# Shaping a minibinder against an IS4 family transposase

The starting design is a helical minibinder of 63 residues that rests its first and third helices against an IS4 family transposase from Paraburkholderia. The target sequence shown may be a single domain of that protein.

Target: SWRIFWLTMISRCAPQAPAEAAFTSTEMDLLERLVPDLPAAAQAPPLLRNLIKVARLGGYLARASDAPPGNTVTWRGMQRLTDIQLGYELALNRSG

Starting design: DRELLLEASSQMVEEAGREKGLSERDIRRALRRARRIVESSPSVEEGVARFLRFFLEWILRNQ

Structure prediction before any mutation:
């Protein structure tokens, strides 16, 4: 719940803020690997670009006629990203 | 909601600080500053803006 609150507030109050204001370096790296850019989204500010990727991970289709992603798909996407990051970090510990 | 802002600011400081390998002492110091910023702000929106300025400067200085 705190994550959706923060994403909502920063998108509203500081949409031009760098993505580091809302995402860790690991989260951004994983999103880049997991969710390719759509052509139109490549020109979005970095914060919005990553927010859209989170929503797409949660099921947001990002069609041209779609409304902006709502809280449900964004929350779902954040849950998936958190689980993926846990697996990623566990794999790193086995390698080290 | 001020409680959510306190939680969000704390989590952002914790996650970024640990990712950069900062000591527990440095993270706690940043957490205290973040809490003070949020608690002294007259509104949630001003708290977001003030915390964000602190957080981004803190991130850059701890590169």
């Amino acid at each position: 719940s705190w994550r959706i609150f923060w994403l909502t507030m920063i998108s509203r109050c500081a949409p031009q803020a760098p993505a580091e204001a809302a995402f860790t370096s690991t989260e951004m790296d994983l999103l880049e690997r997991l969710v390719p850019d759509l052509p139109a989204a490549a020109q979005a500010p970095p914060l919005l670009r990553n927010l859209i990727k989170v929503a797409r991970l949660g099921g947001y289709l990002a069609r041209a006629s779609d409304a902006p992603p709502g809280n449900t798909v964004t929350w779902r996407g954040m849950q998936r990203l958190t689980d993926i990051q846990l697996g990623y970090e566990l794999a790193l510990n086995r390698s080290g | 909601d001020r409680e959510l802002l306190l939680e969000a600011s704390s989590q952002m400081v914790e996650e970024a600080g640990r990712e950069k390998g900062l000591s527990e002492r440095d993270i706690r110091r940043a957490l205290r500053r973040a809490r003070r910023i949020v608690e002294s702000s007259p509104s949630v929106e001003e708290g977001v803006a003030r915390f964000l300025r602190f957080f981004l400067e803190w991130i850059l200085r701890n590169q």

From the binder's first helix, Leu4 and Leu5 lie against target Phe5, while Glu7, Ala8, Gln11, Met12 and Glu15 gather around target Trp2. Further along, binder Glu19 hydrogen-bonds to the target's Ser25 and Thr26. The third helix lays Val48, Phe51 and Leu52 over target Trp6 and reaches target Pro18 and Ala21 with Leu56.

All structures and effects described here are computed, with predicted complexes judged at the interface, and none is measured. Each design adds one or two mutations to the working design, the best so far, and is compared with it.

## Around the target's aromatic helix

Under the mutation of binder Gln11 to Glu, the interface is predicted to become much weaker. Gln11 lies against target Trp2, and the variant has no reliable bound arrangement. Glutamate keeps nearly the same shape but trades a neutral amide for a negative charge, which may be costly to shield from water beside an indole ring.

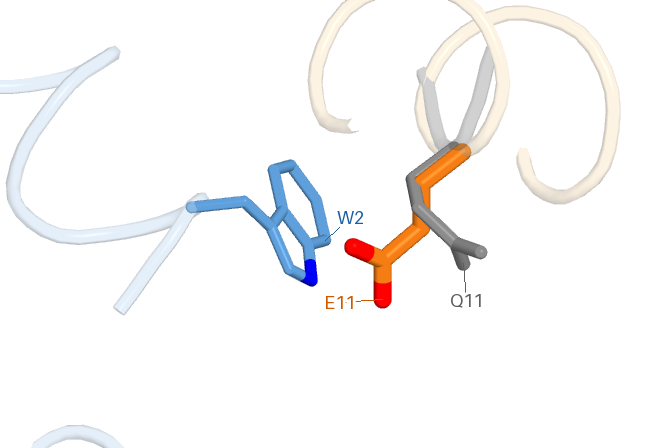
Gln11 to Glu beside target Trp2, with the variant laid onto the earlier pose; in the close-ups the old side chain is gray, the new one orange and the target's residues blue. Dashes in these pictures mark polar contacts in a single prediction; the text goes by what most predictions agree on, which may be fewer bonds.

Binder Asp1 to Trp is evaluated next, and the predicted effect on binding is unfavorable. Asp1, in the loop at the start of the chain, only grazes target Phe5, and with tryptophan the binder cannot be placed with confidence. So marginal a contact does not explain the loss.

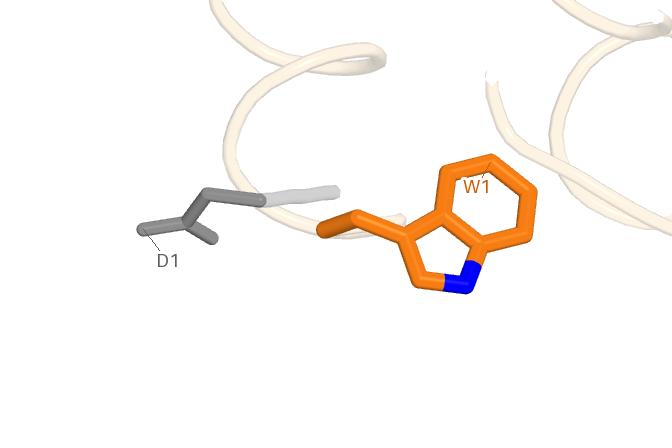
Asp1 to Trp, with no target residue close enough to be drawn.

## The third helix and the polar edge

The modeling suggests that binder Leu56 to Arg greatly loosens binding. Leu56 covers target Pro18 and Ala21, and no dependable complex emerges once it is replaced. These small nonpolar side chains suit leucine, and they probably offer nothing to compensate a charged guanidinium group.

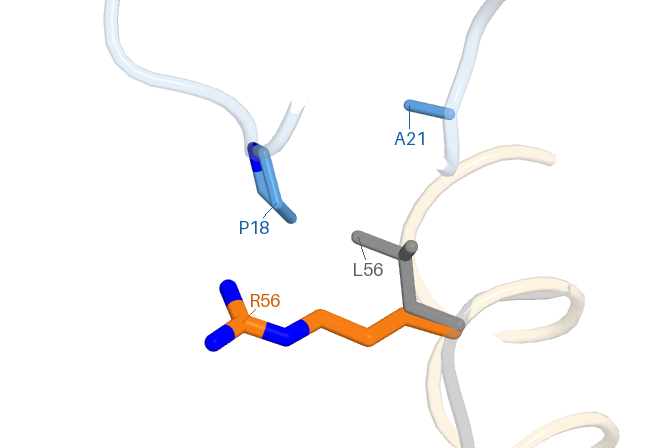
Leu56 to Arg near target Pro18 and Ala21, with the variant laid onto the earlier pose.

For the variant combining binder Glu19 to Leu with Leu52 to Met, the interface is predicted to bind far worse. Glu19 hydrogen-bonds to the backbone of target Ser25 and Thr26 and to the Thr26 side chain, while Leu52 sits among target Trp6, Ile10 and Ala21. The variant finds no convincing position. A leucine side chain cannot form hydrogen bonds and methionine is more flexible than the leucine it replaces, but the pair does not reveal how much each matters.

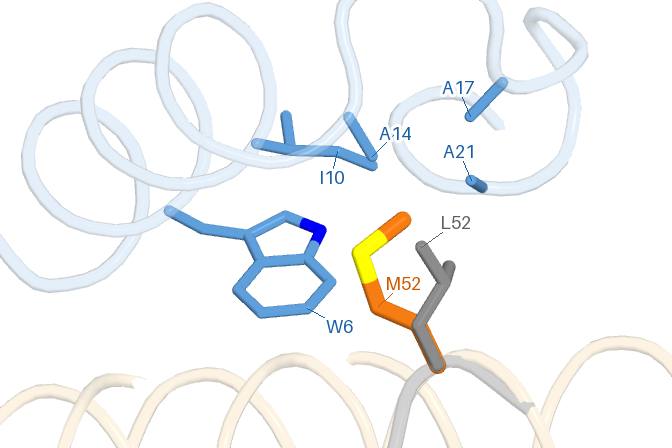
Leu52 to Met among target Trp6, Ile10 and Ala21, with the variant laid onto the earlier pose.

## The flank of target Trp2 and Trp6

With binder Glu15 changed to Tyr, the interface is expected to become weaker. Glu15 touches target Trp2 and lies near the like charge of target Glu27. Tyrosine removes that repulsion, yet the placement of the binder becomes uncertain. A large ring may fit poorly here, outweighing any electrostatic relief.

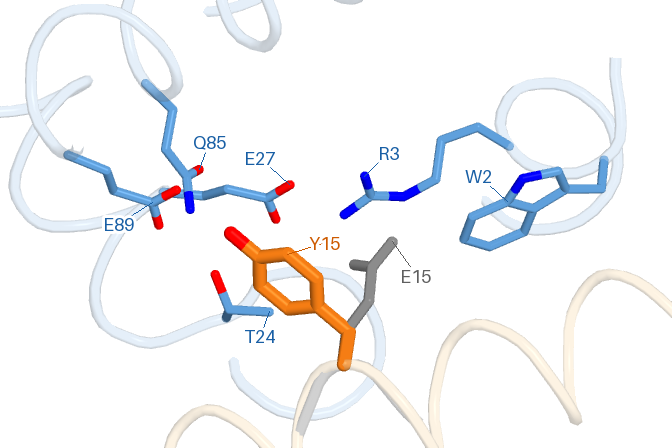
Glu15 to Tyr near target Trp2, Thr24 and Glu27, with the variant laid onto the earlier pose.

The computed verdict on binder Gln11 to Leu is strongly unfavorable. Leucine might seem a natural partner for target Trp2, but the glutamine contact gives way to an unreliable complex. Since both a charged and a nonpolar replacement fare badly, the position seems to favor glutamine's particular combination of reach and neutral polarity.

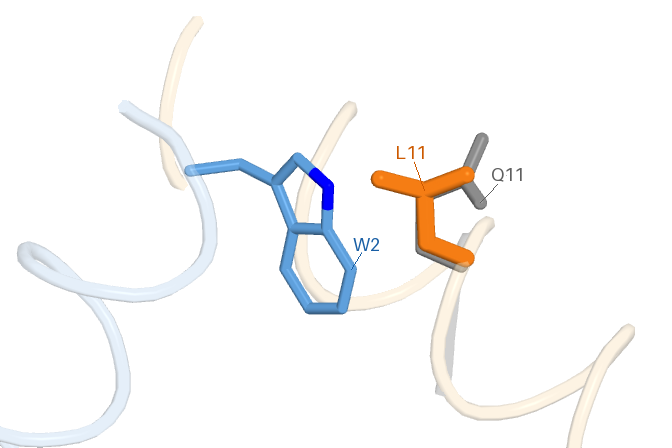
Gln11 to Leu beside target Trp2, with the variant laid onto the earlier pose.

Binder Phe51 to Val loosens binding, according to the model. Phe51 rests against target Trp6, and the valine variant settles into no trustworthy arrangement. Valine is still hydrophobic, but it is probably too short to replace the contact that the ring makes with the tryptophan.

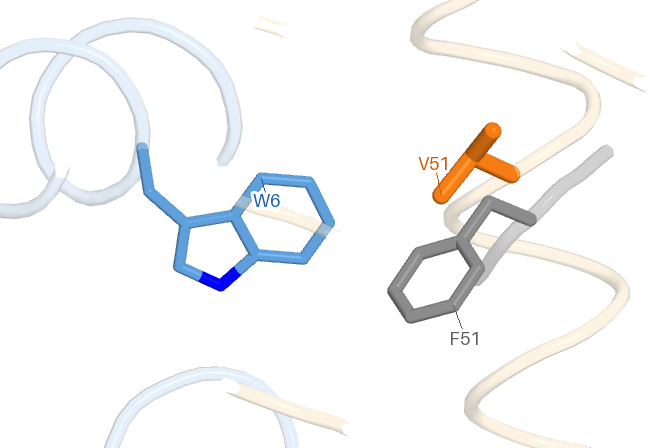
Phe51 to Val beside target Trp6.

## Along the third helix and across to target Ser25

The binder Leu60 to Arg variant is predicted to bind far better. Neither residue makes steady contact with the target. Elsewhere, binder Glu19 gains a hydrogen bond to the side chain of target Ser25, and binder Glu45 loses its contact with target Cys13. The benefit appears indirect, perhaps because arginine suits a water-facing position better than leucine, though the contacts do not establish a cause. Arg60 enters the working design.

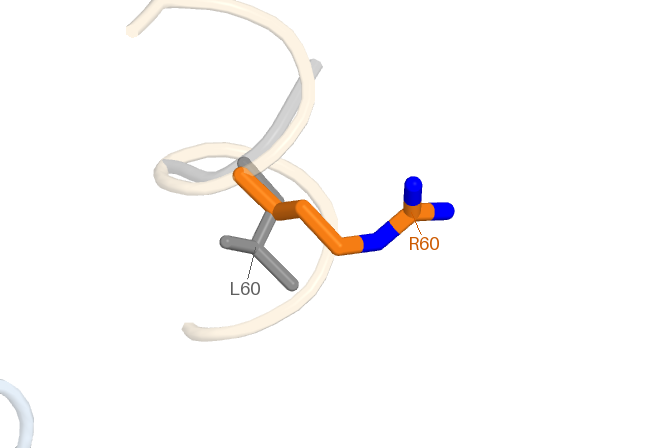
Leu60 to Arg, with no target residue close enough to be drawn.

Under binder Glu19 to Arg, the modeled interface becomes much weaker. Glu19 hydrogen-bonds to both the backbone and the side chains of target Ser25 and Thr26, whereas Arg19 loses these bonds and merely brushes target Glu20. Binder Leu5 also leaves target Trp6 and binder Glu15 moves away from target Trp2 and Glu27, although binder Val44 picks up target Phe5. The likely explanation is that this site needs a hydrogen-bond acceptor, and arginine's side chain is a donor.

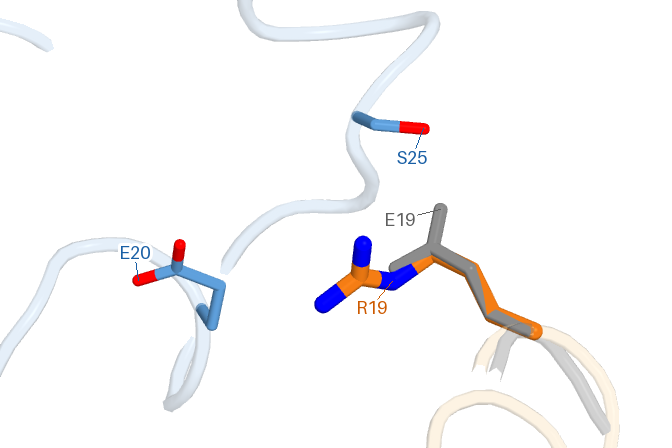
Glu19 to Arg with target Glu20 and Ser25, the old binder laid onto the new pose.

Binder Val48 to Ile is assessed as neutral for predicted binding. Valine contacts target Trp6 and Met9, and isoleucine keeps these contacts while extending to target Cys13. There appears to be room for the extra carbon but little reward for it, so Val48 stays.

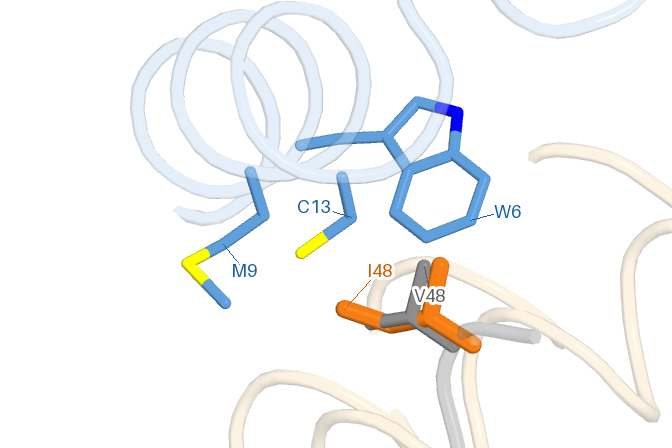
Val48 to Ile against target Trp6, Met9 and Cys13.

The modeled complex suggests that binder Ile59 to Leu tightens binding. Isoleucine hardly reaches target Glu20, while leucine sits against it. Moving the branch one carbon away from the backbone plausibly lets the side chain meet the nonpolar stem of the glutamate, and leucine is also generally more comfortable in a helix. Leu59 joins Arg60 in the working design.

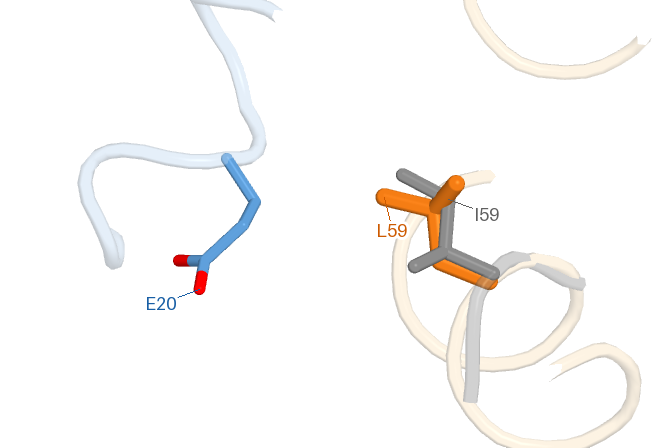
Ile59 to Leu beside target Glu20.

## The polar edge and its neighbors

For the variant with binder Glu19 to Ala and Phe55 to Val, predicted binding is far worse. Alanine removes the group that bonds to target Ser25 and Thr26, and valine removes the ring that covers target Ala21. No credible complex results. The first change fits the earlier losses at position 19, but the cost of the second cannot be separated from it.

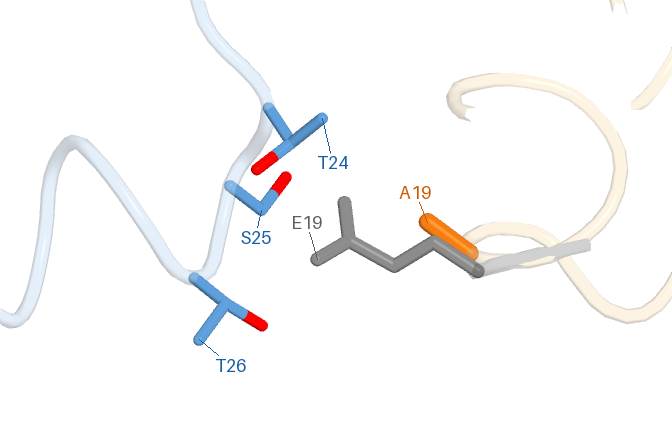
Glu19 to Ala near target Thr24, Ser25 and Thr26, with the variant laid onto the earlier pose.

With binder Glu15 to Gln and Ala49 to Ile together, the interface is predicted to become stronger. Glu15 presses against target Trp2 close to the negative charge of target Glu27, while Gln15 only skims target Trp2, Thr24 and Glu27. Position 49 has no steady target contact before or after. Glutamine may relieve the repulsion without the bulk of tyrosine, and isoleucine may act within the binder, but neither is tested alone. Both mutations pass into the working design.

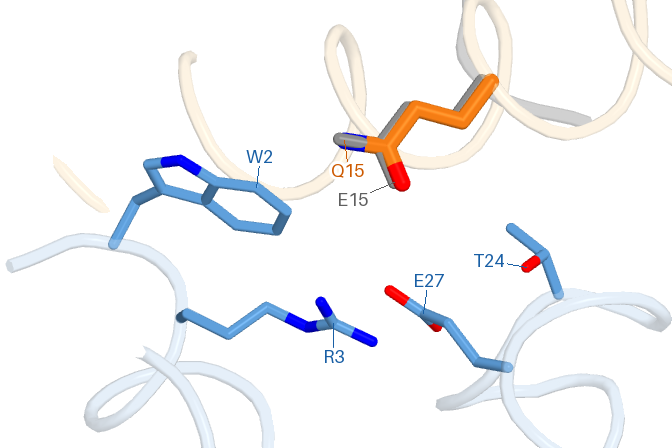
Glu15 to Gln near target Trp2, Thr24 and Glu27.

Binder Gln11 to Ile, paired with Glu19 to Gln, receives a strongly unfavorable prediction. The changes affect the contact with target Trp2 and the bonds to target Ser25 and Thr26, and the binder no longer docks reliably. Isoleucine is nonpolar like the leucine already tried at position 11, and glutamine keeps the length of Glu19 but loses its charge and replaces an acceptor with a donor. Either mutation could account for the result.

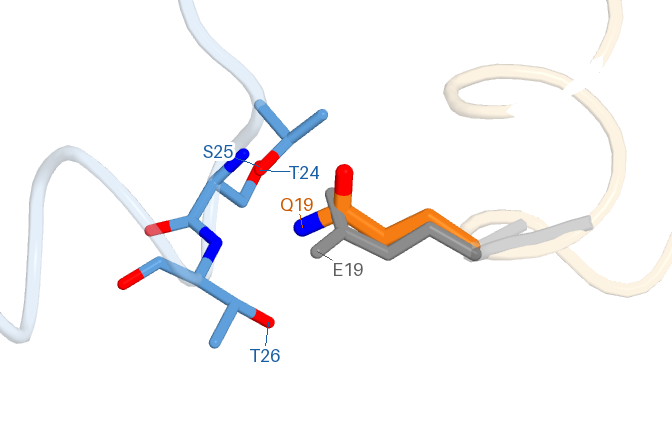
Glu19 to Gln near target Thr24, Ser25 and Thr26, with the variant laid onto the earlier pose.

## The first helix and the rim of the interface

The modeling indicates that binder Glu7 to Asp with Ala8 to Gln greatly loosens binding. Glu7 lies along target Trp2, and Ala8 tucks against both Trp2 and Trp6. The variant's position on the target is left unresolved. Glutamine may crowd a space that fits a methyl group, while aspartate shortens the reach of position 7 and favors helices less, so both may contribute.

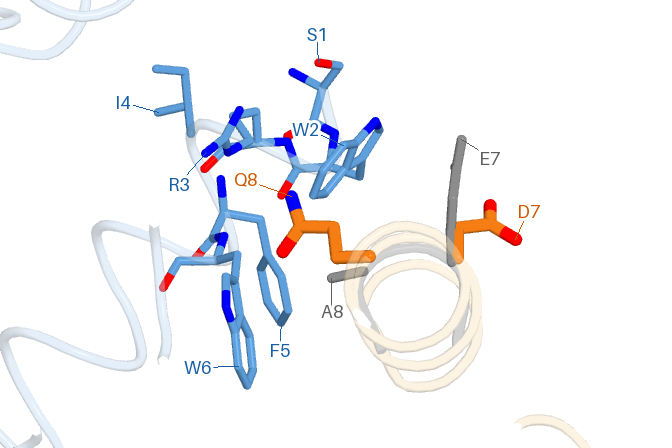
Glu7 to Asp and Ala8 to Gln near target Trp2, Phe5 and Trp6, with the variant laid onto the earlier pose.

The variant carrying binder Gln15 to His and Glu45 to Asp is expected to bind worse. His15 makes fuller contact with target Trp2 than glutamine does. In the working design Glu45 now forms a salt bridge with target Arg12 and touches target Cys13, and Asp45 preserves both interactions. The contacts therefore do not explain the decline, and it cannot be assigned to either mutation.

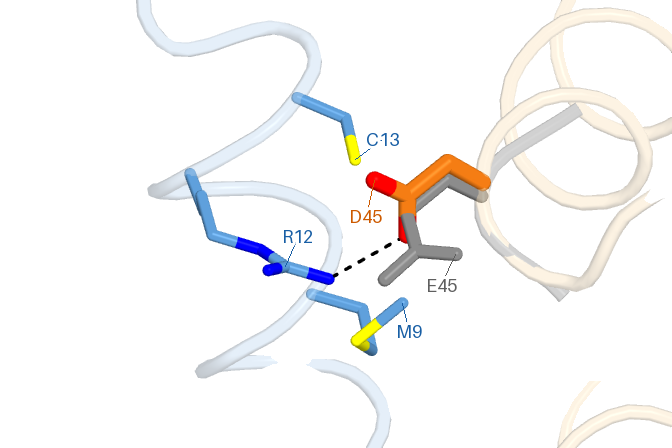
Glu45 to Asp near target Met9, Arg12 and Cys13.

Under binder Leu4 to Phe and Ala8 to Val, the computed interface becomes much weaker. The binder adopts a different pose, in which position 4 moves from target Phe5 to Met9 and Arg12, and position 8 leaves target Trp2 and Trp6 for Ile4, Phe5 and Met9. The added bulk probably keeps the helix from seating against the tryptophans. Both designs that enlarge Ala8 fare badly, although each carries a second mutation.

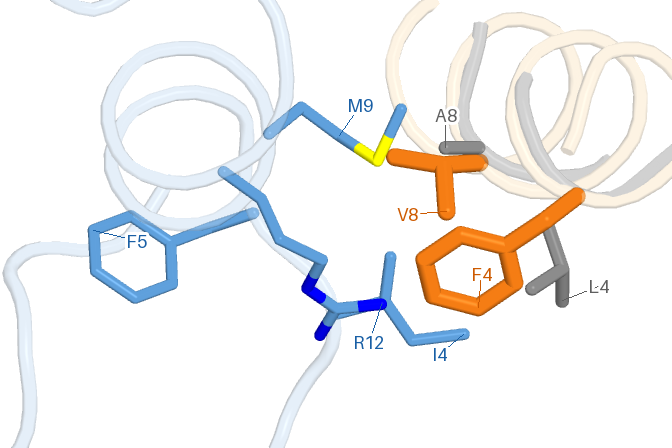
Leu4 to Phe and Ala8 to Val with target Ile4, Phe5, Met9 and Arg12, the old binder laid onto the new pose.

For binder Glu19 to Thr, the predicted effect on binding is unfavorable. The hydrogen bonds to target Ser25 and Thr26 give way to glancing contact with those residues and Thr24. Binder Gln15 settles against target Trp2, but the salt bridge from binder Glu45 to target Arg12 is lost. Threonine is polar, yet it seems to lack the reach and the charged accepting group that this site favors.

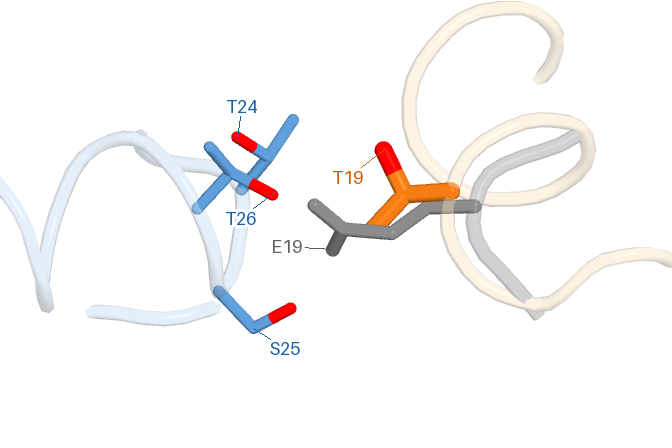
Glu19 to Thr near target Thr24, Ser25 and Thr26.

## What the target wants from a binder

The best design overall carries Glu15 to Gln, Ala49 to Ile, Ile59 to Leu and Leu60 to Arg. Its interface is modeled with confidence, and it is predicted to bind far better than the starting design.

Final design: DRELLLEASSQMVEQAGREKGLSERDIRRALRRARRIVESSPSVEEGVIRFLRFFLEWLRRNQ

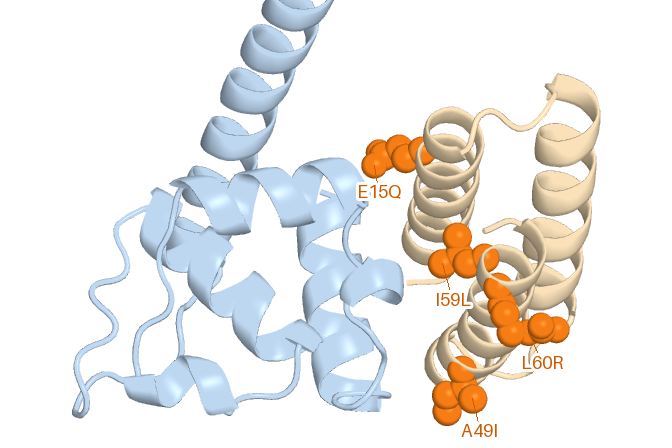
The whole final complex, with the target pale blue, the binder pale orange and the side chains that differ from the start as orange spheres.

The predictions favor a close, largely nonpolar fit over the target's Trp2, Phe5 and Trp6. On the binder's first helix, Leu4, Leu5, Glu7 and Met12 supply this surface along with a neutral Gln11 and, probably, a small residue at position 8. On the third helix, they favor an aromatic ring at 51, valine or isoleucine at 48, and leucine at 56 and 59, facing target Pro18, Ala21 and Glu20. Binder Leu52 and Phe55 complete this face, though neither is tested alone.

Polar contacts flank that core. Binder Glu19 bonds to target Ser25 and Thr26, and every design that replaces it is predicted to bind worse. Binder Glu45 pairs with target Arg12. Away from direct contact, the predictions favor arginine over leucine at 60, and they favor Gln15 and Ile49 as a pair.

They argue against giving up the carboxylate at 19, replacing Gln11 with an acidic or nonpolar residue, placing arginine at 56 or shrinking Phe51. They also discourage bulky rings at 1 and 15, and enlarging the first helix's side chains where it lies closest to the target's tryptophans.